# Minibinder design against a flavodoxin-like domain

The target was a flavodoxin-like domain-containing protein from Alphaproteobacteria, and the sequence used may be just one domain of it. The site comprised a loop and helix start near the N-terminus, a nearby acidic patch, and a stretch of loop and helix toward the C-terminus. All structures and outcomes here were predicted by computation, not measured, and real binding may differ.

Target sequence: MDSEKLLILVATMTGTALMAAEDIAEYCSENNIKTNIIEIDNIETNVLTDTKGPVLICSSTYGQGDVPDSAQEFYNKLKDLSPDLNHIRYALFGLGDMTYRDTFAYGGKKFSDLLDSLNATKIGDPFYHDASDGSLPEEVAVDWFANNIKEHI

Starting binder, 68 residues: MSEKEKKEKKKEKAQKHAIKSYLYILEQSLKDMVRKGKSEEEALAVVEKIEADFKKAWNAENYNKYYQ

Backbone model:
Amino acid sequence: MDSEKLLILVATMTGTALMAAEDIAEYCSENNIKTNIIEIDNIETNVLTDTKGPVLICSSTYGQGDVPDSAQEFYNKLKDLSPDLNHIRYALFGLGDMTYRDTFAYGGKKFSDLLDSLNATKIGDPFYHDASDGSLPEEVAVDWFANNIKEHI
Amino acid sequence: MSEKEKKEKKKEKAQKHAIKSYLYILEQSLKDMVRKGKSEEEALAVVEKIEADFKKAWNAENYNKYYQ
């Protein structure tokens, strides 16, 4: 029972990725999917490595394609530890801005590349929201989750 | 819903998002300033920047340009 919760890890600078995570969690509660939202801010790597259920990563992009500052320590610790994550299934909702084409959504992509290098398995297709397109990322996130991710959980 | 009603709902949602972002950024920035021992002058400058960004986002159709 407890291993079936969706862990939602959030890396955000302005709260937008958190809003997306919160709206996904509300959708999940209406569909009998239990969730746990944790912002990546001074957390231990075992929050991820010990999880039994699926994982959703909601991440924004900082600067020239890096993870947000608040998540940098977690990212580096995970990379340095280099655990085997073959038990982890994860989905990714990333934020970016096509105005910065060369580094579009690289914050989320860096997380995904790291997890893949550690043998984690993707759930569905990752989604990268473009800040320049005018849509609200939290609305797009719920639609994407409902249509592409929910069936795998 | 008419196209006009859809535009008004979209704008209302963007304004609600801007409010949430403003509150999140203000709280995190003030906590960080206390933790780092920033001066009153430094804190006021940051608060003024946050307020200016909020004013720009309030009437924007694309709030993402101000809150990324």

Binder helix 1 spanned the site. Its K13 formed a salt bridge with target E139, H17 hydrogen-bonded to target T16 and E138, and Y24 lay over target T12 to G15 and L18 while hydrogen-bonding to E39. Helix 3 and its flanking loops met target T14 and the stretch from A131 to E138. Each new design was made from, and compared with, the best so far, called the working design.

## The acidic patch and the stretch from A131 to E139

The first design combined Q to K at position 28 with Y to L at position 67, and the change seemed to help greatly in the prediction. Binder Q28, in helix 1, had made no steady contact, whereas K28 came just within reach of target E39, D41 and S70, where a positive charge suits the acidic groups. In helix 3, Y67 had rested on target T14, while L67 settled against A131, G134 and P137, a plausible seat for an aliphatic side chain. Binder Y66 also gained a backbone hydrogen bond to target T16, although N64 lost contacts. Neither mutation could be credited alone, and both entered the working design.

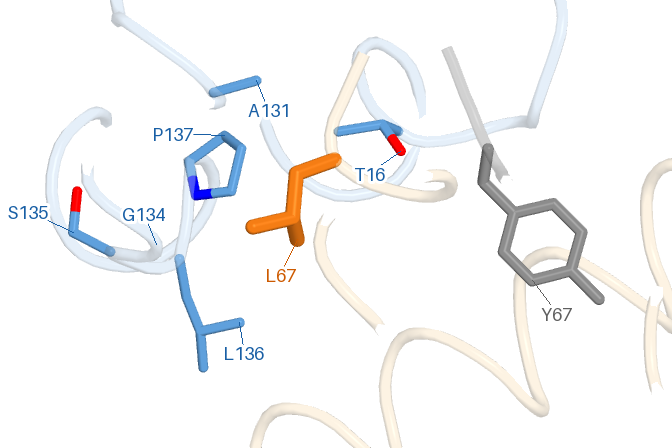
Y to L at position 67 near target A131, G134 and P137, with the old binder overlaid on the new pose, the old side chain gray, the new one orange and target residues blue. These views use one predicted model apiece and draw its polar contacts as dashes; the text counts only contacts that most of the models share.

Our calculations indicated that A to Q at position 14 disfavored complex formation. In helix 1, A14 had grazed target L136, and the longer Q14 only brushed G134 and L136. Binder N62 and N64 regained contacts, but H17 left target L136, L67 left A131, and Y66 lost its bond to T16. Here the glutamine may have disturbed its neighbors without finding a partner. It was not kept.

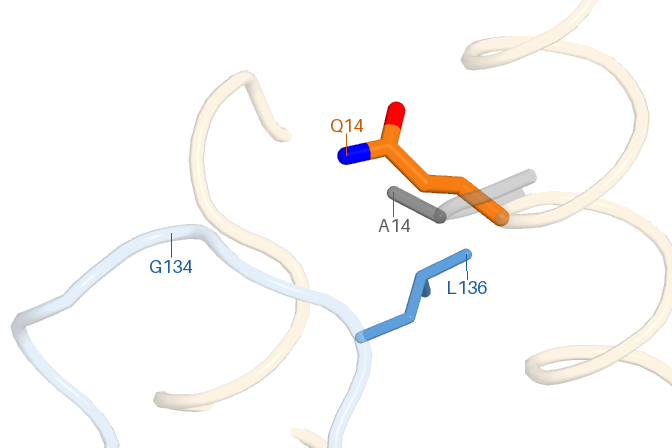
A to Q at position 14, with target G134 and L136.

The next design paired S to N at position 21 with L to Y at position 67, and the computed verdict was detrimental. Like the serine, binder N21 bonded to the backbone of target T14. It added a bond to T16, while binder H17 and Y66 lost theirs to that residue, suggesting competition for one partner. Y67 returned to target T14, giving up the leucine's seat on A131, G134 and P137. Either mutation could have been responsible, and both were dropped.

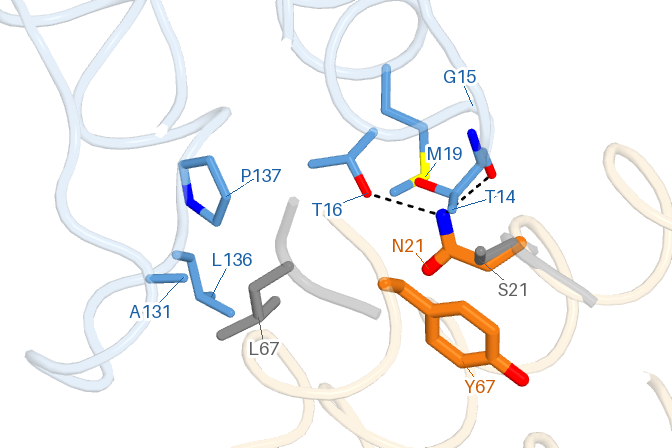
S to N at position 21 and L to Y at position 67, with target T14, T16, A131 and P137.

K to E at position 28 was predicted to compromise affinity severely. The lysine had only skirted target E39, D41 and S70, yet with glutamate no reliable binding arrangement emerged. Repulsion from the target's carboxylates was the likely cause, since charges act beyond touching distance. K28 stayed.

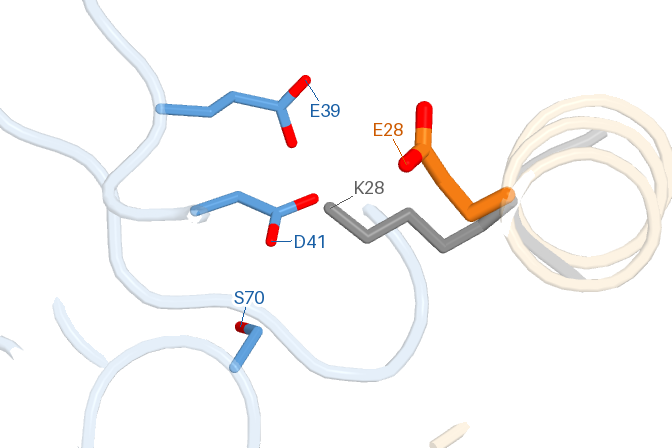
K to E at position 28, overlaid on the earlier pose beside target E39, D41 and S70.

Changing K to E at position 13 and N to L at position 64 seemed to hurt the modelled binding badly. Again the binder could not be placed with confidence. Its K13 had lain on target L136 and paired with E139, so glutamate would presumably have turned attraction into repulsion. N64, in helix 3, had only lightly met target A131, S132 and G134, and the leucine's share of the loss was unknown. Neither was retained.

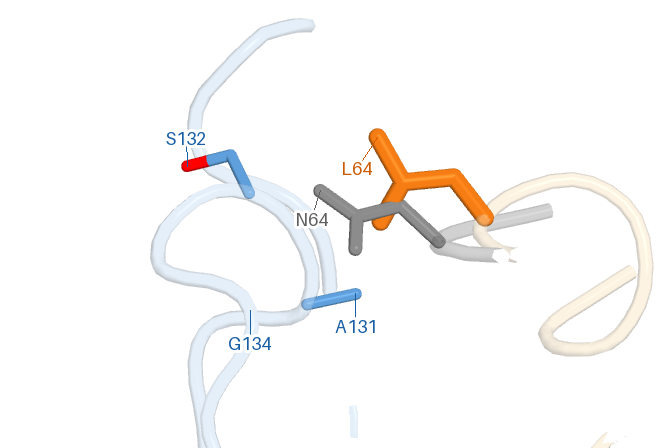
N to L at position 64, overlaid on the earlier pose near target A131, S132 and G134.

## Around target T14 and G134, and away from the site

By our calculations, I to N at position 25 strongly disfavored the complex. Both side chains sat against target T14 from helix 1, but asparagine offers less nonpolar surface to a threonine methyl group and is costly to bury. Binder K28, N62 and N64 gained contacts, while H17, Y66 and L67 lost some. Poorer hydrophobic packing was a reasonable explanation, and I25 remained.

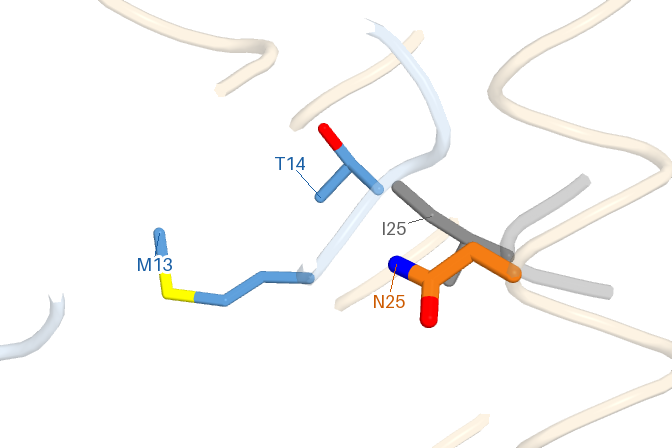
I to N at position 25, with target M13 and T14.

A to Q at position 14, now with K to Y at position 65, was judged beneficial in the prediction. This time binder Q14 lay against target G134 and hydrogen-bonded to its backbone. In helix 3, K65 had lacked a steady partner, whereas Y65 put its ring on target T14. Because the glutamine alone had fared worse on the same background, the tyrosine evidently made the difference, perhaps by steadying a pose in which Q14 could bond. Whether Y65 needed Q14 was untested. Both joined the working design.

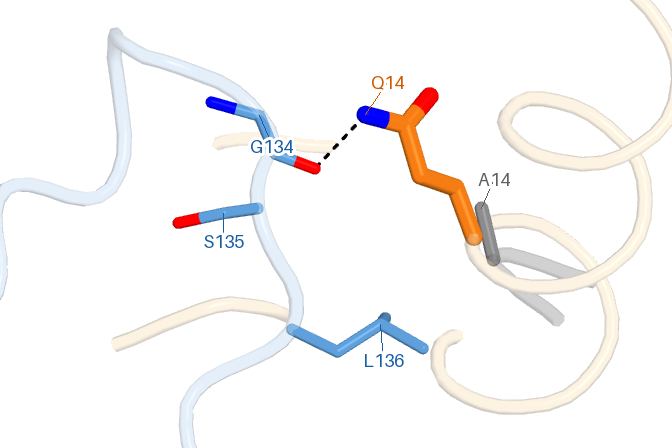
A to Q at position 14, with target G134, S135 and L136.

K to E at position 56 was expected to leave affinity about the same. This helix 2 position made no steady target contact with either side chain, which probably explained why reversing its charge mattered so little. The working design kept K56.

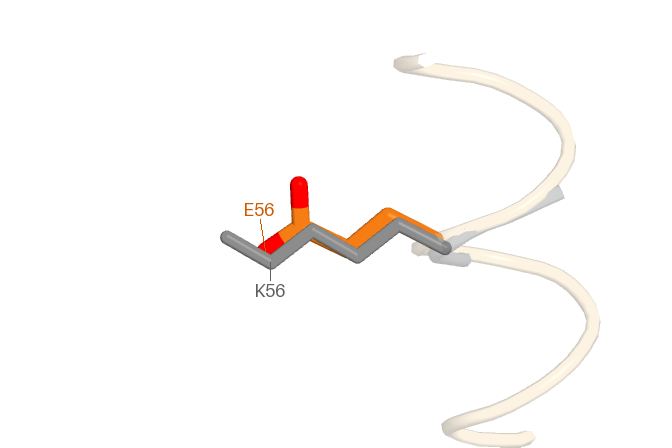
K to E at position 56, with no target residue near enough to draw.

K to R at position 13 together with Y to H at position 24 appeared to do considerable harm in the model. Binder R13 preserved the contact with target L136 and the salt bridge to E139. The smaller H24 still covered target T14 and G15 but lost the tyrosine's packing on T12 and L18 and its hydrogen bond to E39. That made position 24 the likelier cause, though the mutations were not separated. Both were set aside.

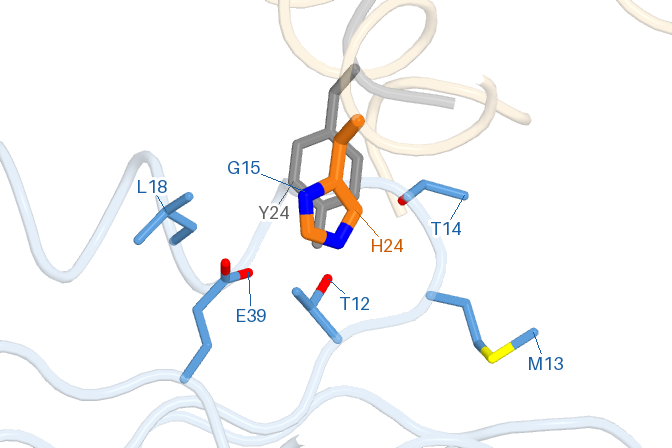
Y to H at position 24, with target T12, T14, G15, L18 and E39.

The calculations indicated that I to W at position 25 with L to W at position 67 weighed heavily against complex formation. Binder W25 still met target T14, but W67 left the leucine's place on A131 and G134 and only grazed M13 and T14. The binder shifted, losing the hydrogen bonds from Q14 and Y66 and the packing of Y65. One or both indole rings were probably too bulky, and neither was kept.

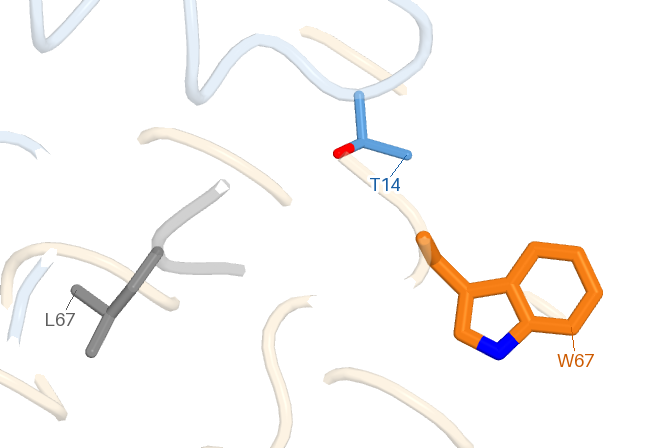
L to W at position 67 near target T14, with the old binder overlaid on the new pose.

For K to L at position 10, the computed verdict was beneficial. In the working design, this helix 1 lysine had bonded to the backbone of target D133 and rested on G134. The leucine merely brushed G134, and binder H17 lost contact with target L136, so the contacts did not explain the gain. L10 was carried forward.

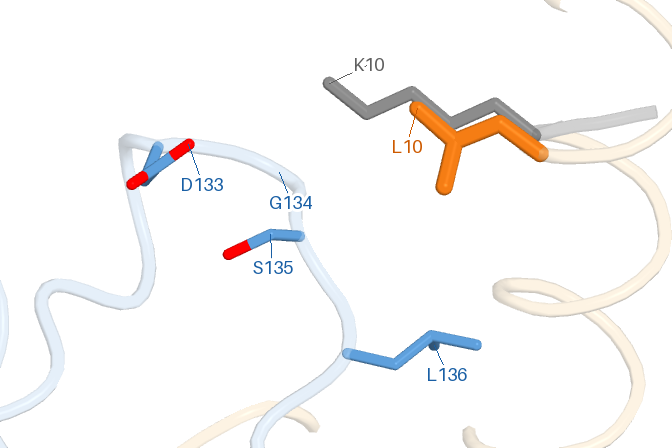
K to L at position 10, with target D133, G134 and L136.

Y to F at position 65 was predicted to have little effect on affinity. Either ring lay on target T14, suggesting that the hydroxyl contributed little. Binder H17 lost its contact with target P137 at no clear cost. The working design retained Y65.

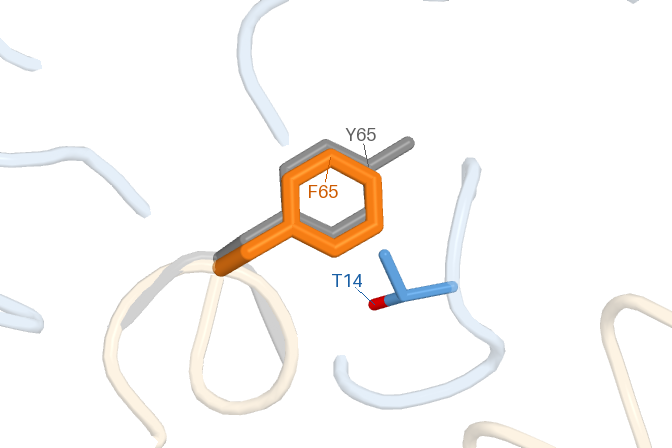
Y to F at position 65, with target T14.

## Helices 1 and 3 between target T16 and E139

K to Y at position 13 with H to L at position 17 seemed to hurt predicted binding substantially. Binder Y13 lay on target L136 and E139 and bonded to E138, but could form no salt bridge. L17 touched target P137 and E138 without the histidine's hydrogen bonds to T16 and E138. Binder L10 and Y66 gained contacts, while Y65 left target T14. Added packing apparently could not replace the polar pairings, and both mutations were discarded.

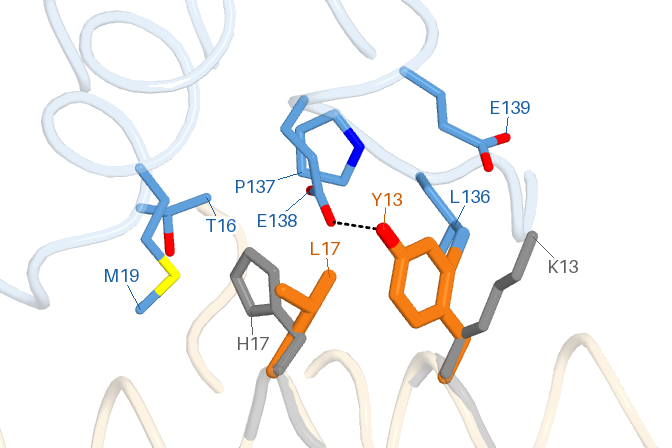
K to Y at position 13 and H to L at position 17, with target T16, L136, E138 and E139.

Our calculations indicated that H to W at position 17 with L to M at position 67 strongly disfavored the complex. No dependable pose was found, so the new contacts were unknown. Tryptophan may have been unable to bridge target T16 and E138 as histidine had, and methionine may have fitted A131 and G134 less well than leucine. Neither was adopted.

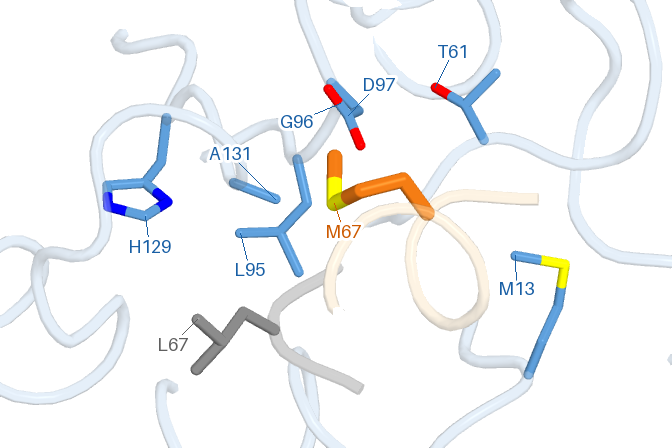
L to M at position 67, overlaid on the earlier pose near target L95, G96, H129 and A131.

L to H at position 10 with Y to N at position 66 was computed to be highly detrimental. Binder H10 bonded to the backbone of target G134, which leucine had only grazed. Y66 had made a backbone bond to target T16, whereas N66 lay against L95, G96 and A131 and bonded to G96 and H129. The binder moved, and although its N64 reached target D97, Q14 lost its bond to G134 and Y65 left T14. The new contacts apparently did not repay that displacement, and both mutations were dropped.

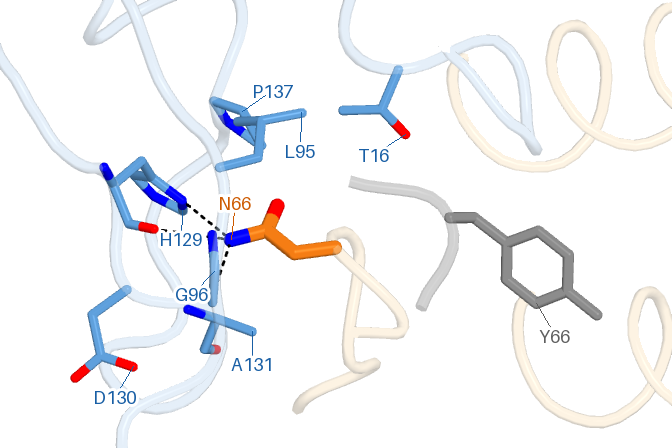
Y to N at position 66 near target L95, G96, H129 and A131, with the old binder overlaid on the new pose.

K to V at position 13 was predicted to compromise affinity sharply. Binder V13 still touched target L136, but the salt bridge to E139 was gone. This single mutation pointed to the importance of the lysine's charge and reach, although valine's poor fit in helices may also have contributed. K13 stayed.

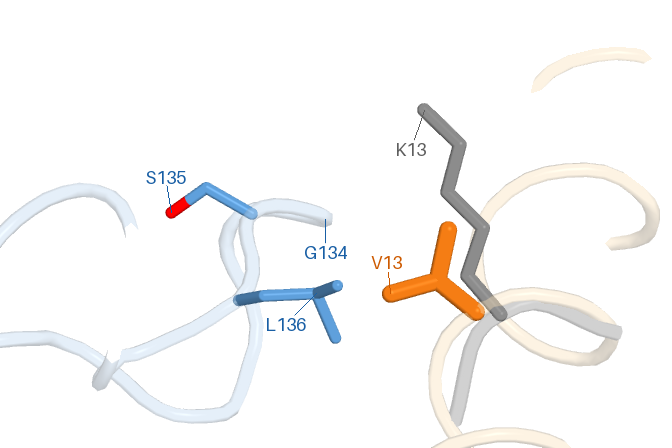
K to V at position 13 near target G134, S135 and L136, with the old binder overlaid on the new pose.

## The whole interface

The best design overall carried K to L at position 10, A to Q at position 14, Q to K at position 28, K to Y at position 65 and Y to L at position 67. It was predicted to bind far better than the start, with a confidently modelled interface in which binder K28 formed a salt bridge with target D41.

Final binder: MSEKEKKEKLKEKQQKHAIKSYLYILEKSLKDMVRKGKSEEEALAVVEKIEADFKKAWNAENYNYYLQ

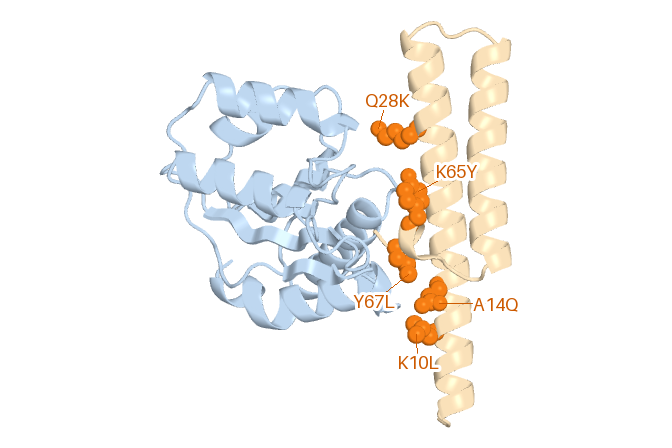
The final complex, with the target pale blue, the binder pale orange and side chains that differ from the start as orange spheres.

The predictions favored positive charge facing the target's acidic residues, with binder K13 at E139 and K28 at D41. Between them, they favored H17 bridging target T16 and E138, and Y24 covering the T12 to L18 segment while bonding to E39, though these were only changed in pairs. Target T14 was best served by nonpolar packing from binder I25 and an aromatic ring at position 65, with S21 bonding to its backbone. Near target A131 and G134, the preferred design had L67, L10 and Q14, the glutamine appearing in an improved design only alongside Y65.

The predictions argued against glutamate at binder position 28, losing the charge at 13, and asparagine at 25. Less certainly, they discouraged large rings at 67, tryptophan at 17 or 25, and new contacts that displaced the binder from its established pose.